The surface this antibody covered was a patch of short helices and loops on an esterase from the Mycobacteriaceae, possibly one domain of a larger protein. It was largely polar, with a glutamate beside an arginine and stretches of exposed backbone. Every structure and binding effect here was calculated, and none was seen in an experiment.

The target: MVAVDGGGGYWHKRASGDDAGSMVLDELLPMLTDQGLDTSRVGFIGWSMGGYGALLLGARLGPARTAAICAVSPALWTSPGAAAPGAFDDAADYEANSVWGLPALGQIPVRIDCGNSDPFASATREFIAQLPNPPAGGFSPGGHDGGFWSQQLPAEISWLAPLLVRG

The starting antibody Fv: VH: EVQLVESGGGLVQPGGSLRLSCAASGFTFSSSTMHWVRQAPGKGLEWVARIWVKNGVTNYADSVKGRFTISADTSKNTAYLQMNSLRAEDTAVYYCARPDWDKNIPELHYWGQGTLVTVSS VL: DIQMTQSPSSLSASVGDRVTITCRASQDIYSELAWYQQKPGKAPKLLIYSADKLESGVPSRFSGSGSGTDFTLTISSLQPEDFATYYCQQNFDAPWTFGQGTKVEIK

Numbering runs sequentially along each chain. Antibody residues are marked heavy or light, and unmarked residues are the target's. Each trial was built on, and compared with, the best design up to then, the template.

We began with heavy W52→S and light E32→D, which gave a much poorer predicted binder. The tryptophan had lain against W100, E126 and Q130, while the glutamate had hydrogen-bonded to S122 and formed a salt bridge with R125. The variant had no reliable pose, so its contacts were unknown, but both shorter side chains may have fallen short of their partners.

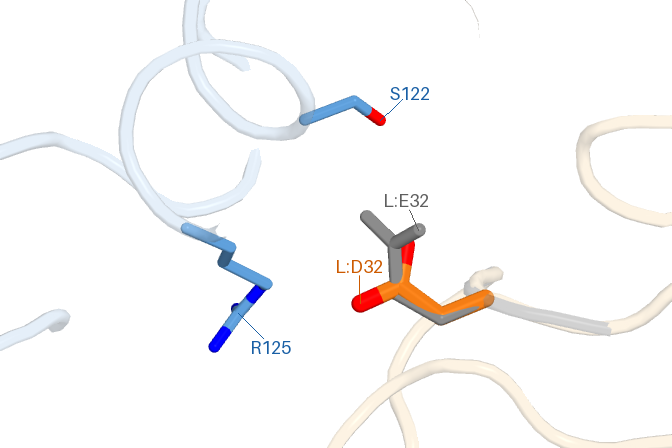
Light E32→D overlaid on the template's pose near S122 and R125, with the old side chain gray, the new one orange and the target's residues blue. Here and below, any dashes link polar atoms that lie close in one sampled model; only those that persist from model to model count as bonds in the text.

With heavy R50→S, N55→T and D102→N, the design was a far poorer predicted binder. The original residues had supplied a salt bridge to E126, hydrogen bonds to Q130 and a hydrogen bond to S79, respectively. Serine cannot replace arginine's charge or reach, though with no dependable pose the blame stayed uncertain.

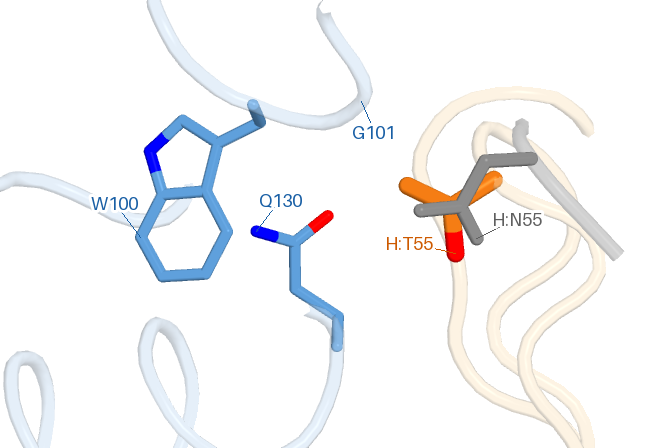
Heavy N55→T overlaid near W100, G101 and Q130.

Next came heavy W101→Y and light F92→E, and a better predicted binder. The tyrosine kept the backbone hydrogen bonds to T78 and S79 and the packing on T78, but gave up contact with E126. Light F92 had only rested against R125, whereas glutamate also formed a salt bridge, a plausible source of the gain. Elsewhere, heavy S31 found a hydrogen bond to E95 and light Y30 leaned on R125. Both changes entered the template.

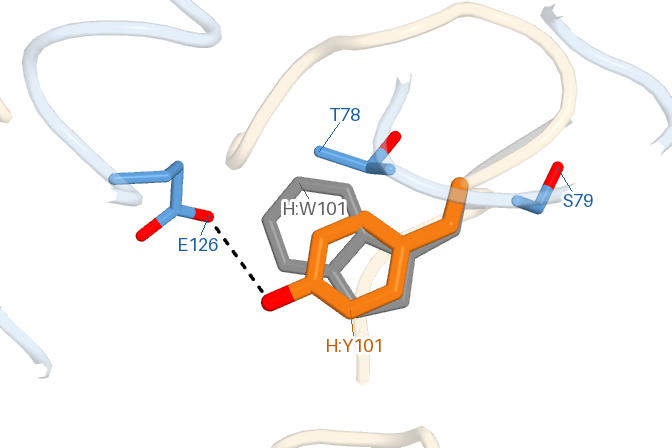
Heavy W101→Y with T78, S79 and E126.

Heavy K54→D, V57→P and P106→H made a much poorer predicted binder. The lysine had donated a hydrogen bond to the backbone of W100, which an aspartate side chain normally cannot do. The valine had touched Q130 and the proline E126. Moving prolines may also have reshaped the loops, and no clear placement emerged.

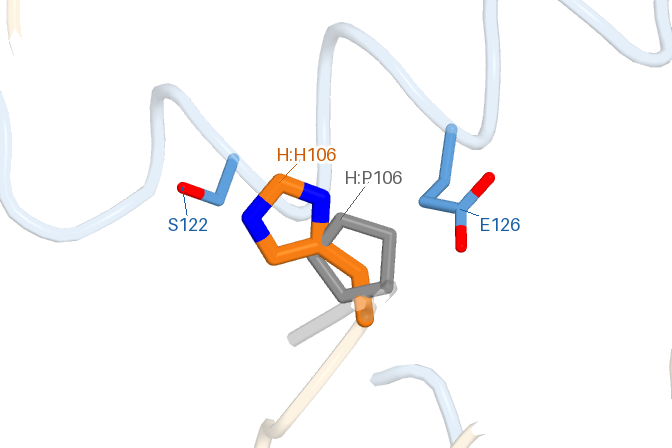
Heavy P106→H overlaid near S122 and E126.

Combining heavy Y101→F with N104→V also produced a far poorer predicted binder. The asparagine had hydrogen-bonded to the backbone of L76 and T78 and to T78's side chain, while nestling against W77 and A82. Valine has no polar group for that job, which might explain why the pose became uncertain.

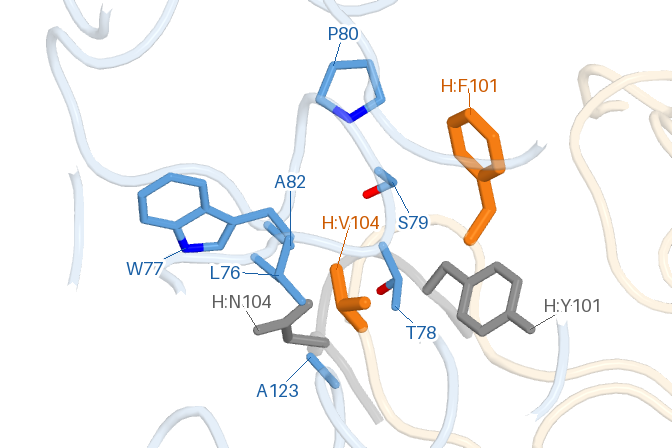
Heavy N104→V and Y101→F overlaid near L76, W77, T78, S79 and A82.

Then we had heavy P106→N with light S50→Y and E92→H, a much poorer predicted binder that could not be placed reliably. Histidine removed a negative charge paired with R125, and the proline against E126 was gone. Tyrosine also added bulk where serine had just grazed S122.

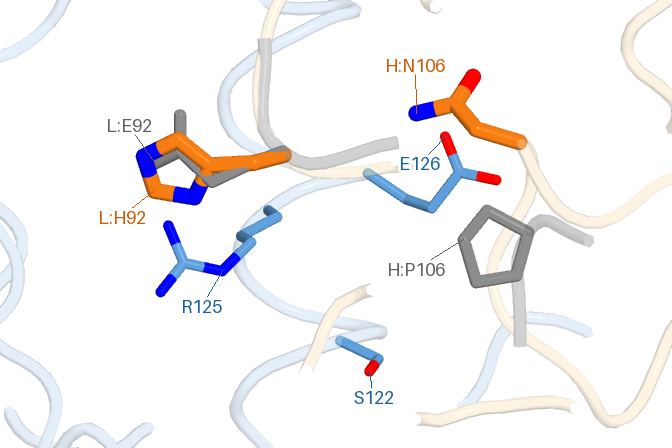
Light E92→H and heavy P106→N overlaid near S122, R125 and E126.

A far poorer predicted binder followed from heavy R50→L and D102→K with light Y30→Q. In this template the arginine only brushed E126 and A129. The aspartate, however, hydrogen-bonded to S79, and the tyrosine covered N116 and R125. Reversing that charge or losing that ring could have mattered, but there was no trustworthy pose to inspect.

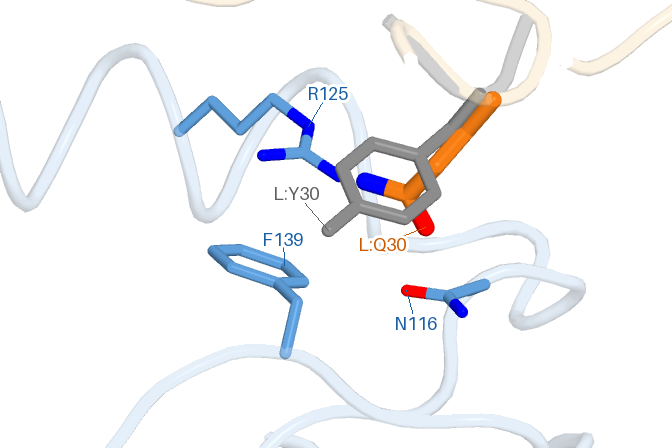
Light Y30→Q overlaid near N116, R125 and F139.

Heavy Y101→F and I105→M, together with light N91→D, yielded a much poorer predicted binder. The tyrosine had hydrogen-bonded through its backbone, which phenylalanine shares. The isoleucine had scarcely reached T78, and the asparagine had no stable partner on the target. These contacts did not explain why the pose turned doubtful.

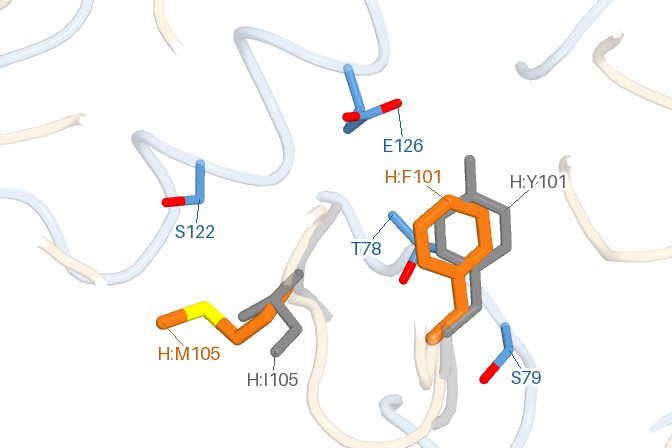
Heavy Y101→F and I105→M with T78, S79, S122 and E126.

When heavy N104→S was paired with light Y30→K, the result was a far poorer predicted binder, without a settled pose. Serine is polar, but perhaps too short to reproduce the amide's bonds to L76 and T78. Lysine, meanwhile, put a positive charge where a ring had lain against the positive R125.

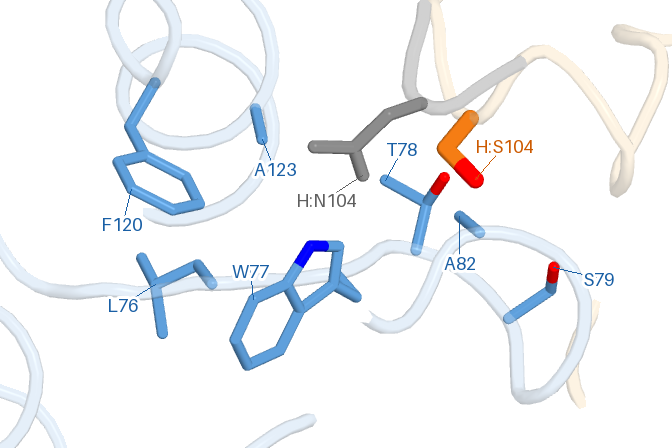
Heavy N104→S overlaid near L76, W77, T78 and A82.

Heavy S31→N plus light S50→I was a poorer predicted binder. Asparagine kept the serine's hydrogen bond to E95, and isoleucine merely skimmed S122, as its predecessor had. The contacts left this decline unexplained.

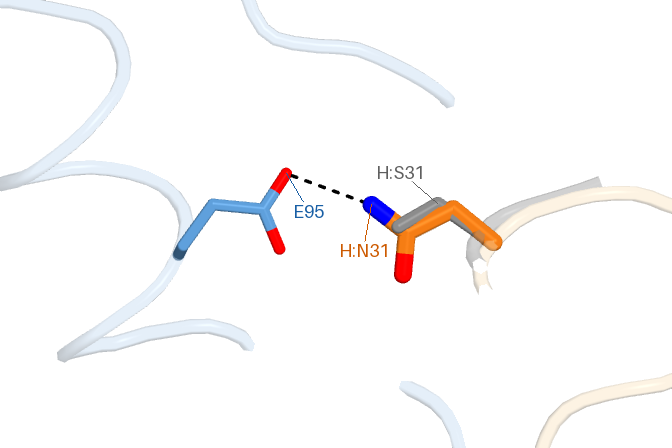
Heavy S31→N with E95.

The trial of heavy R50→F and P106→H returned a much poorer predicted binder, with no credible placement. The arginine had been at the edge of E126 and the proline pressed against it. Aromatic rings at both sites may have crowded that glutamate.

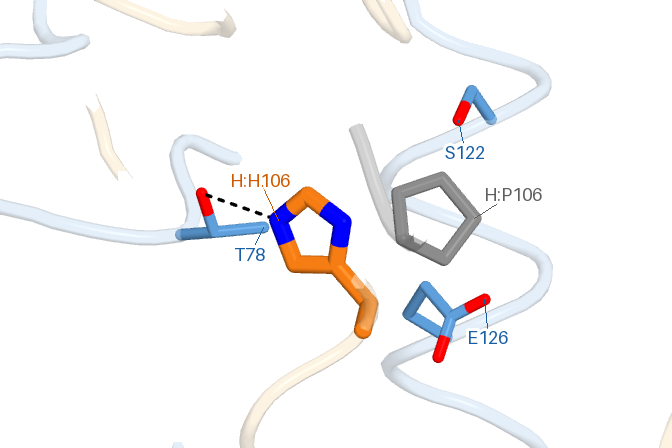
Heavy P106→H with T78, S122 and E126.

Changing heavy D102→S and P106→Y left us with a far poorer predicted binder and an unresolved pose. The aspartate had engaged S79 and G81, which serine might reach less well. Tyrosine, like the earlier replacements for this proline, lacked the ring that constrains the backbone beside E126.

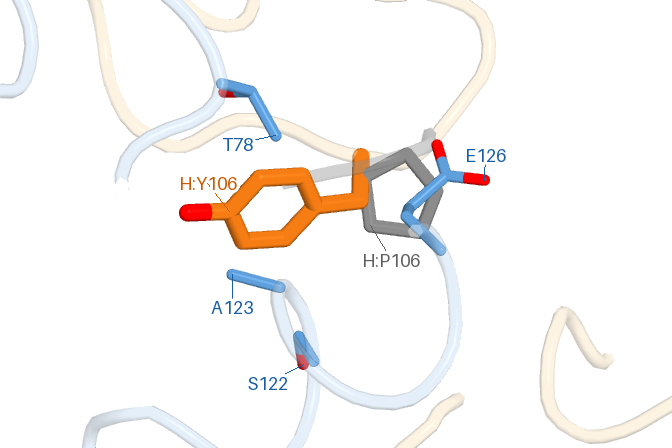
Heavy P106→Y overlaid near T78, S122, A123 and E126.

From heavy S32→Y, T33→S and I105→D came a better predicted binder. Heavy position 32 had no lasting target contact before or after. The new serine just reached E126, and the aspartate lightly touched S122 as well as T78. Around them, heavy V57 gained packing on P132 and light W96 on A129, while light Y30 left R125. Heavy R50 was again salt-bridged to E126, and heavy Y101 now hydrogen-bonded to it. The benefit was probably indirect and could not be assigned to one change. All three joined the template.

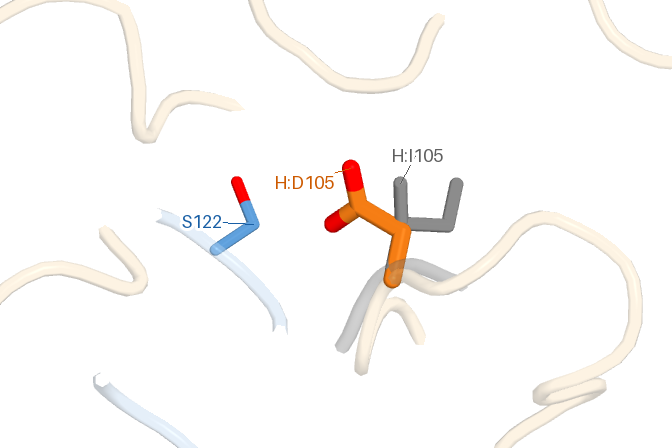
Heavy I105→D with S122.

Heavy V57→Y with Y101→K proved a much poorer predicted binder, and its position was indeterminate. The compact valine had fitted against Q130 and P132, where tyrosine may have been too large. Lysine offered a charge to E126, but discarded the ring that had packed on both T78 and E126.

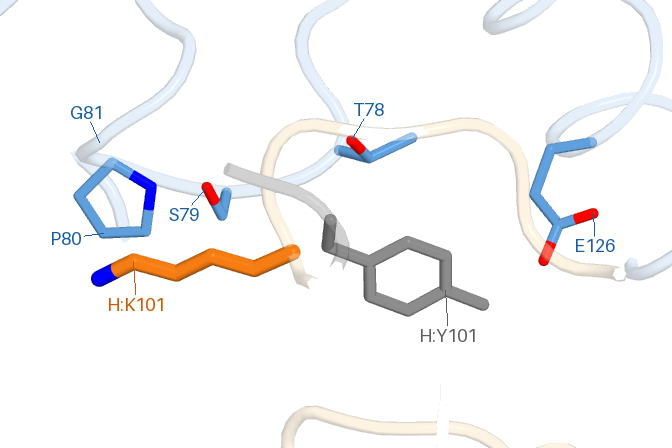
Heavy Y101→K overlaid near T78, S79 and E126.

Introducing heavy R50→Y, heavy D102→Y and light S50→F made for a far poorer predicted binder. Large rings displaced the salt bridge to E126, the aspartate bonded to S79 and the small serine near S122. Lost polar pairing or crowding could explain the lack of a convincing pose.

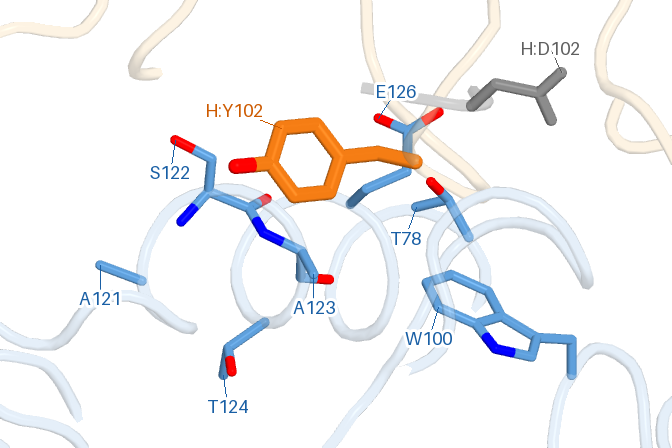
Heavy D102→Y overlaid near T78, W100, S122 and E126.

Heavy R50→K and P106→G, with light Y30→R, amounted to a much poorer predicted binder, again not reliably placed. Lysine kept the charge that paired with E126, but not arginine's broad, flat tip. Glycine probably loosened the loop beside E126, and arginine replaced the ring on N116 with a positive charge near R125.

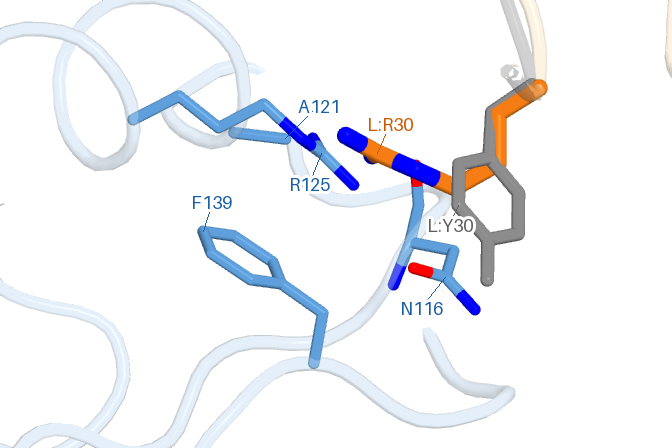
Light Y30→R overlaid near N116, A121, R125 and F139.

The best design overall carried heavy S32→Y, T33→S, W101→Y and I105→D, plus light F92→E. It was a far better predicted binder than the start, with a confidently modelled interface.

Its sequence: VH: EVQLVESGGGLVQPGGSLRLSCAASGFTFSSYSMHWVRQAPGKGLEWVARIWVKNGVTNYADSVKGRFTISADTSKNTAYLQMNSLRAEDTAVYYCARPDYDKNDPELHYWGQGTLVTVSS VL: DIQMTQSPSSLSASVGDRVTITCRASQDIYSELAWYQQKPGKAPKLLIYSADKLESGVPSRFSGSGSGTDFTLTISSLQPEDFATYYCQQNEDAPWTFGQGTKVEIK

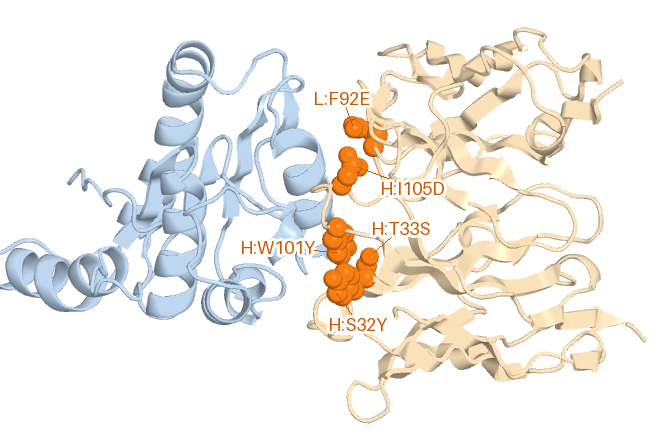
The whole final complex, with the target pale blue, the antibody pale orange and the side chains that differ from the start as orange spheres.

So what did this target want? The predictions favored complementary charges on its neighboring pair: glutamates at light 32 and 92 for R125, and arginine at heavy 50 for E126, supported by heavy Y101 and the compact heavy P106. Along L76 to S79 they favored hydrogen bonding, from the amide of heavy N104, the aspartate at heavy 102 and the backbone of heavy Y101. Around W100 and Q130, the modelled interface relied on the large ring of heavy W52, the polar heavy K54 and N55, and the small hydrophobic heavy V57. Heavy S31 bonded to E95, and light Y30 covered N116.

Because changes always came in groups, the warnings are inferences. The predictions disfavored shortening these polar side chains, replacing heavy R50 or P106, enlarging light S50, and placing positive charge near R125.